The target is a restriction endonuclease from Clostridia.

Target sequence: MEEIRRVERAICALRTGPGQTEMQLHAQVARALAEAGLEAEHEANLGGGRRIDFLCGGVGVEVKRGKPVRGALLRQLARYAQSDAIRGIVLVVERSAHLPATVGGKPVRVVSLNRQWGISLP

Starting nanobody, numbered sequentially along its chain: QVQLQESGGGLVQAGGSLRLSCTTSGLTTGRIMDSWFRQAPGEEREFVGAIFWSGSKSDYADSVKGRFTISRDNAKNTFYLQMNSLKTEDTAVYYCAAFTLFVRGAAEPYEYWGQGTQVTVSS

The predicted pose of the binder on its target:
């Protein structure tokens, strides 16, 4: 519980502009985790051929550019949640995504980058 | 202790090719991606391209997509930028960079930069 909020807060401190590539966002997420003193693994292997963008303790971090299709996103997060390495997931998106508070019985938090740019989309 | 050193810059005719090299040393933990940036006079530094340390993905700025390719030779601790079909607009100082994750117990930077190498494309 506290570990997912610590990761969420670290990522919420990001100051990005629009037009970043996915790889630039990965560098910025890595920097945000590092500035918060959080160790992580990049492209972490969760078994079964699954990789999540970052694994920070028991918190998985997935970065999605654009507007992902909600059903496919939920299925992807559910597959991550099957791993015993995952206790919670932070999803980093450019635009708002409305997800349930849990997926596969594990907490999910969403950080919306466009809201950090001062643009609010309900 | 961590060092990145570019080489391979120079003068080239438009339409030509160059390959830049970035030799790395002292990068032993937490490395996540290798990248190239460039800066033309009076402009901000801009992203050129990057490759994940795993090799799983690469991506490039739209202005160079299809013309530039990043590759890596881990045995030589070197990554490259192959630049083809060069244009005068590609004239800039090119920087290599490496990005890492936090390593507990070390007060290390998490981004490392080379000094830059000049690429000049003449018409």

All complexes described here are computer models, and all binding outcomes are predictions rather than measurements.

The first candidate puts tryptophan in place of both Lys57 in the binder's CDR2 and Phe99 in its CDR3. For binding, the pair is predicted to be highly detrimental. In the parent, meaning the best design so far, Lys57 forms a salt bridge with target Glu22 and Phe99 rests on target Ala27. The candidate cannot be placed reliably on the target, so lost charge and added bulk are only possible causes.

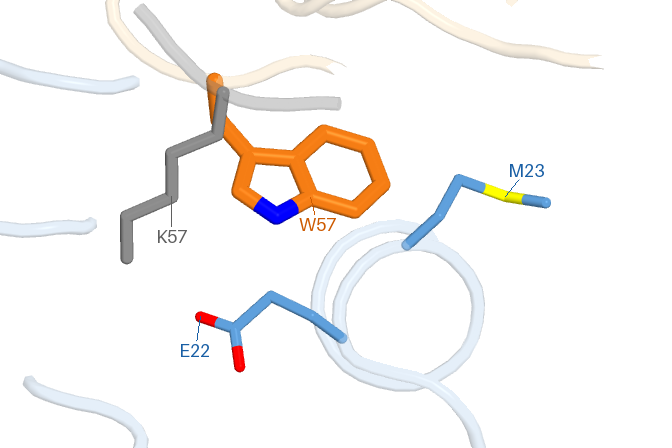
Tryptophan in place of Lys57 near target Glu22 and Met23, with the old side chain gray, the new one orange and target residues blue. Each close-up shows one of several predicted models, with close polar atoms joined by dashes; the description keeps to bonds found in a majority of the models.

With arginine in place of Ile32 in CDR1 and glutamine in place of Glu111 in CDR3, predicted affinity falls far below the parent's. Ile32 normally lies against target His42, while Glu111 pairs with target Arg31. Glutamine cannot keep that salt bridge, but no dependable complex emerges, and either replacement could be responsible.

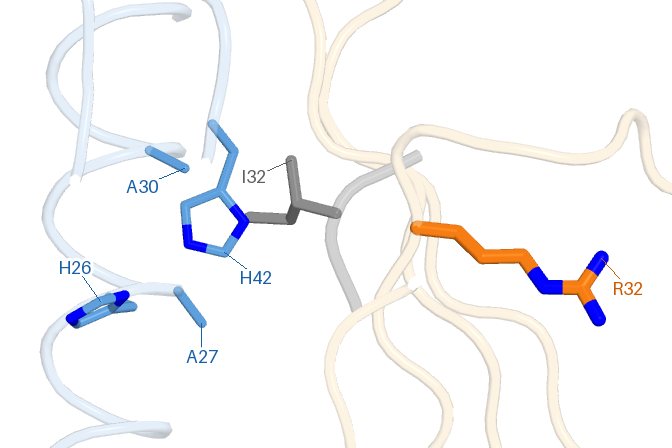
Arginine in place of Ile32, with target His26, Ala27, Ala30 and His42.

Threonine in place of Val103 in CDR3 leaves predicted affinity about the same. These similarly shaped side chains both merely graze target Glu39, and the starting design remains the parent.

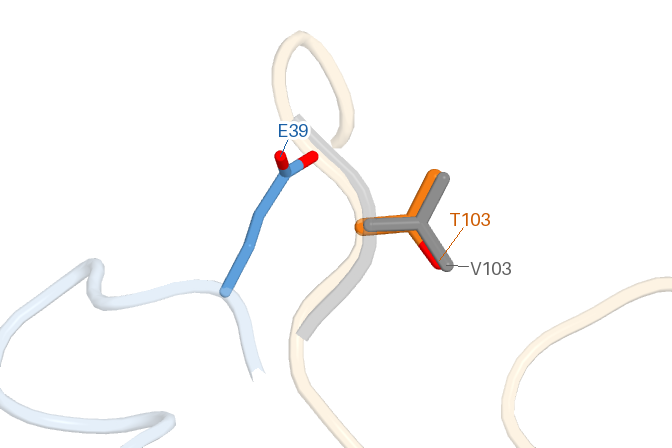
Threonine in place of Val103, with target Glu39.

Carrying proline in place of Ala107 and alanine in place of Pro109, the binder is expected to attach more firmly. Neither CDR3 position holds a steady contact with the target before or after, so contacts do not explain the gain. Relocating a rigid proline may change the loop's preferred shape. This candidate becomes the parent.

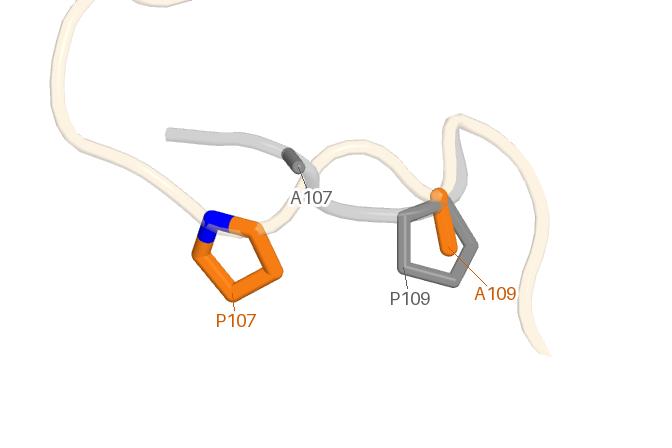
Proline in place of Ala107 and alanine in place of Pro109, with the old binder laid onto the new pose.

As far as predicted binding goes, valine in place of Phe52 in CDR2 is neutral. Valine keeps the ring's contacts with target Met23, His42 and Glu43 but misses His26, while binder Asp59 gains hydrogen bonds to target Thr21 and the Met23 backbone. The ring appears dispensable, though the parent is retained.

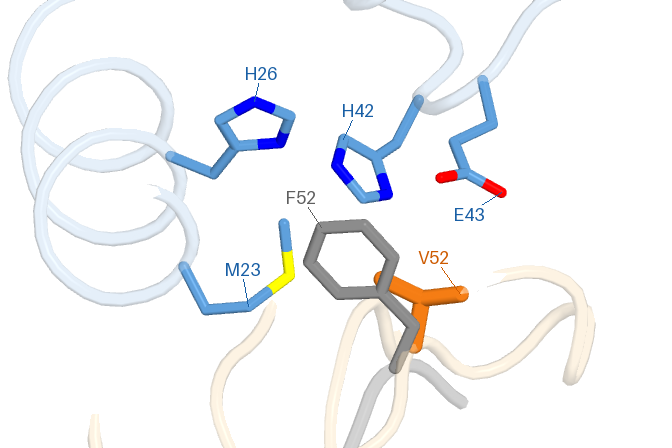
Valine in place of Phe52, with target Met23, His26, His42 and Glu43.

With serine in place of Phe52, computed affinity rises far above the parent's. Serine still touches target Met23 and now hydrogen-bonds to target Glu43. The binder shifts, and its Ser54 adds a backbone hydrogen bond to Glu43, its Lys57 a salt bridge to target Asp53, and its Asp59 a hydrogen bond to target Thr21. Binder Leu101 loses contact with target Glu41, His42 and Phe54. Since valine brings no gain, the benefit plausibly comes from serine's hydroxyl or its still smaller size. Ser52 is carried forward.

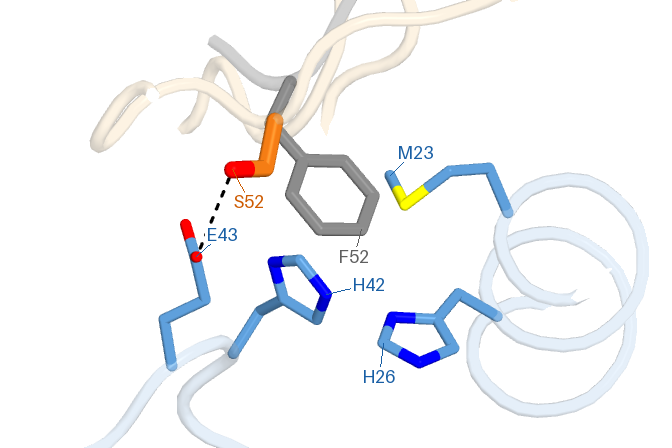
Serine in place of Phe52, with target Met23, His26, His42 and Glu43.

Glycine in place of Ile51 in CDR2, together with valine in place of Pro107, severely compromises predicted affinity. Ile51 only brushes target Met23, but in the current parent Pro107 sits against target Ala34, Gly37, Leu38 and Glu39. The candidate has no trustworthy binding arrangement. Both replacements could loosen their loops, and neither is kept.

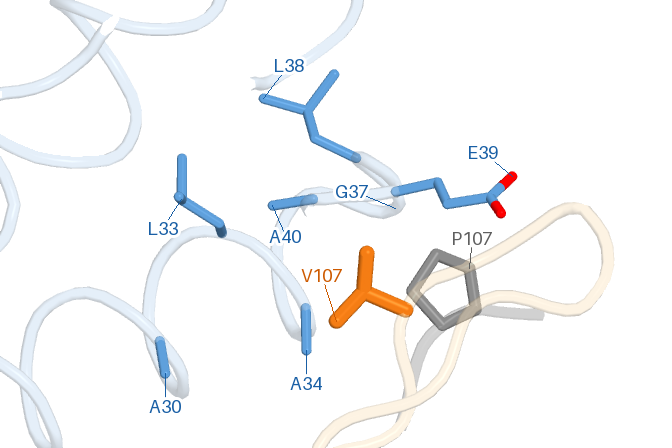
Valine in place of Pro107, laid onto the parent's pose, with nearby target residues including Ala34, Gly37, Leu38 and Glu39.

Given isoleucine in place of Met33 in CDR1, the binder is predicted to attach about as firmly as before. Either hydrophobic side chain covers target Met23, His26 and Ala27. Elsewhere in the binder, gains in contact at Leu101 and Phe102 accompany losses at Ser54 and Phe99. The parent stays.

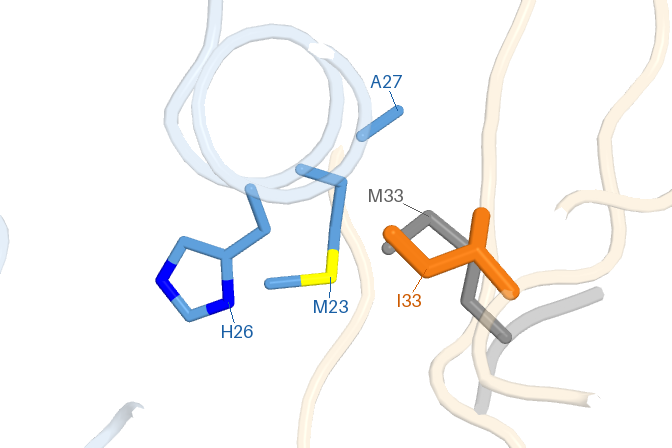
Isoleucine in place of Met33, with target Met23, His26 and Ala27.

Glycine in place of Pro107 is detrimental to modeled binding. Proline fits against target Ala34, Gly37, Leu38 and Glu39, where a helix runs into a loop, whereas glycine hardly reaches Ala34 and Leu38. Binder Phe99 also loses target Ala30. Proline probably supplies both packing surface and stiffness, and it is retained.

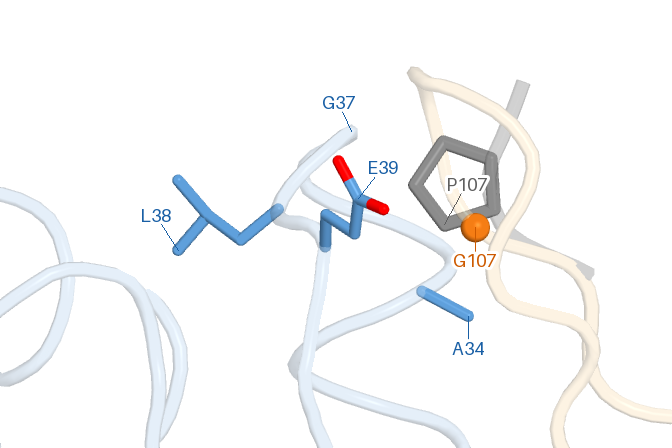
Glycine in place of Pro107, with target Ala34, Gly37, Leu38 and Glu39.

With leucine in place of Lys57, predicted affinity drops sharply relative to the parent. Salt bridges to target Glu22 and Asp53 give way to a hydrophobic contact with target Met23. This single replacement suggests that the acidic patch needs a positive partner, so Lys57 stays.

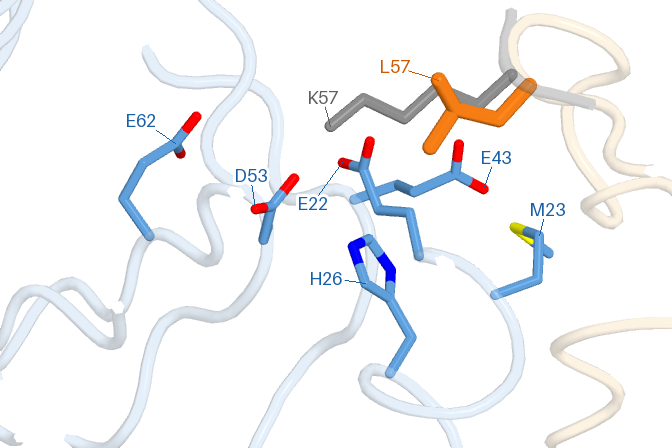
Leucine in place of Lys57, with target residues including Glu22, Met23 and Asp53.

Combining isoleucine in place of Met33 with leucine in place of Phe99 boosts predicted affinity. Position 33 keeps target His26 and Ala27 and trades Met23 for His42. Leu99 touches only target Ala27, where phenylalanine also reaches Ala30 and Arg31, so broader contact is not always better. Because Ile33 alone is neutral in this parent, Leu99 appears to matter, by itself or in cooperation with Ile33. Both enter the new parent.

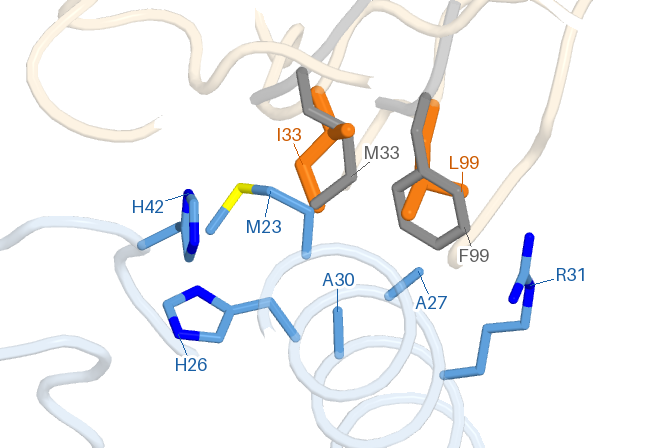
Isoleucine in place of Met33 and leucine in place of Phe99, with target Met23, His26, Ala27, Ala30, Arg31 and His42.

Carrying proline in place of Ser52 and tyrosine in place of Leu101 in CDR3, the binder is expected to hold far less firmly. Proline lacks the hydroxyl that bonds to target Glu43, and tyrosine may be too large for leucine's spot on target Ala30. Both explanations are conjecture, as the modeled complex is uncertain. The pair is dropped.

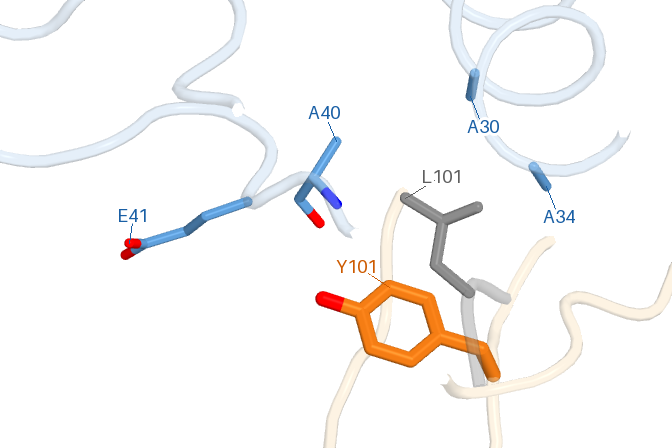
Tyrosine in place of Leu101, laid onto the parent's pose, with target Ala30, Ala34, Ala40 and Glu41.

Threonine in place of Val103, tried on the present parent, is predicted to be strongly detrimental. Valine now rests against target Glu39, which threonine only skims. Binder Ser54 loses its backbone bond to target Glu43 and Pro107 slips off target Gly37 and Leu38, although binder Leu101 and Phe102 gain contacts. Val103 stays. A replacement that is harmless in one parent can be costly once the interface has rearranged.

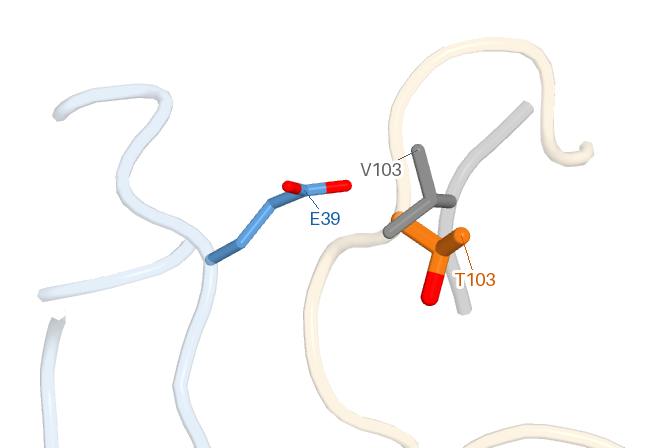
Threonine in place of Val103, with target Glu39.

With alanine in place of Leu99, computed affinity is much lower than the parent's. Alanine still meets target Ala27, but the binder repositions. Its Ala106 and Glu108 gain backbone hydrogen bonds to target Arg31, while its Ser54, Val103 and Pro107 lose contacts with target Glu43, Glu39 and Gly37, respectively. Leucine is kept, and may act as a spacer of suitable size between alanine and phenylalanine.

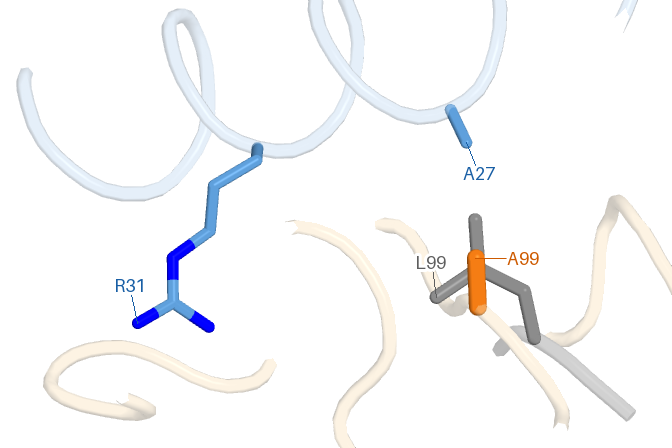
Alanine in place of Leu99, with target Ala27 and Arg31.

Aspartate in place of Ser58 in CDR2 spares predicted affinity without improving it. Serine scarcely meets target Met23 and aspartate makes no lasting contact, so the added charge seems to lie outside the interface. The parent is unchanged.

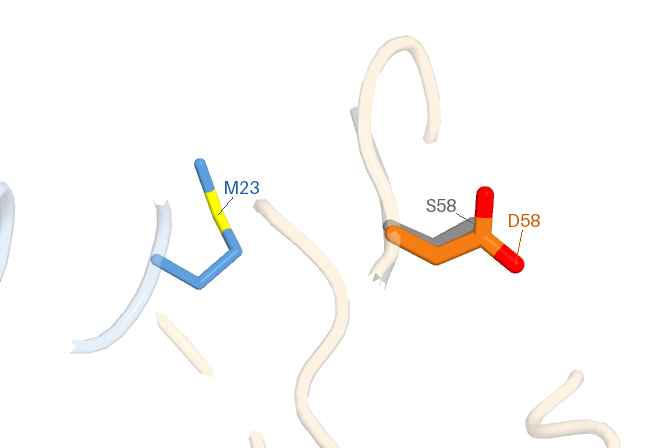
Aspartate in place of Ser58, with target Met23.

Given asparagine in place of Ser58 and isoleucine in place of Ala109, the binder is predicted to attach much less firmly. Asn58 has no steady target contact. Ala109 touches only target Arg31, whereas isoleucine also spreads over Ala30 and Ala34, and binder Leu101 loses Ala30. Crowding along this helix is plausible, but neither replacement is tested alone. Both are discarded.

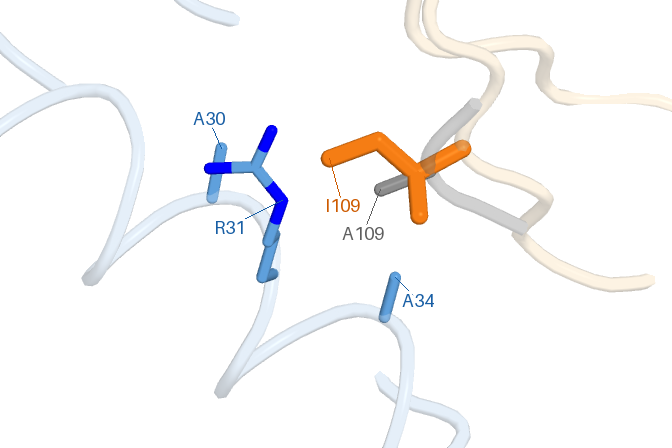
Isoleucine in place of Ala109, with target Ala30, Arg31 and Ala34.

The best design carries Ile33, Ser52, Leu99, Pro107 and Ala109. Its interface is modeled with confidence, and it is predicted to bind far better than the starting nanobody.

Final sequence: QVQLQESGGGLVQAGGSLRLSCTTSGLTTGRIIDSWFRQAPGEEREFVGAISWSGSKSDYADSVKGRFTISRDNAKNTFYLQMNSLKTEDTAVYYCAALTLFVRGAPEAYEYWGQGTQVTVSS

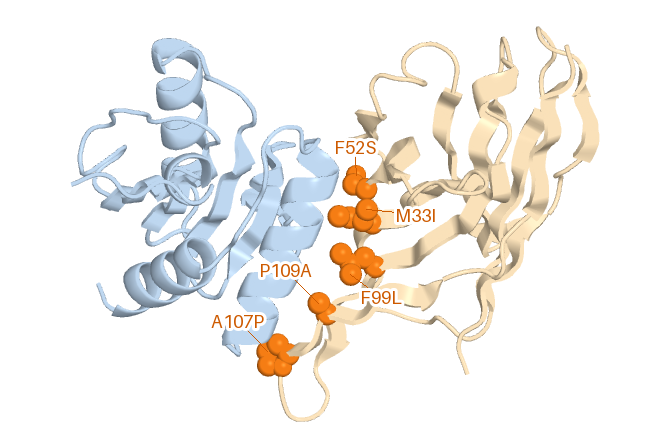
The whole final complex, with the target pale blue, the binder pale orange and the side chains that differ from the start as orange spheres.

Against this target, the predictions favor a polar CDR2. Serines at binder positions 52, 54 and 56 hydrogen-bond to target Glu43, a positive Lys57 bridges target Glu22 and Asp53, and Asp59 bonds to target Thr21 and the neighboring backbone. In CDR3, Glu111 supplies a salt bridge to target Arg31, though its contribution is never isolated.

Along the target helix and the loop after it, the models prefer moderately sized nonpolar side chains: isoleucine at binder position 33 and leucine at 99 over target Ala27, leucine at 101 on Ala30, valine at 103 on Glu39, and proline at 107 against Ala34 and Gly37 through Glu39. They argue against making position 57 hydrophobic, shrinking 99 to alanine, putting glycine at 107, or making 103 polar once it is packed. Bulkier residues at 99, 101 and 109 also merit caution, although that evidence comes from paired replacements.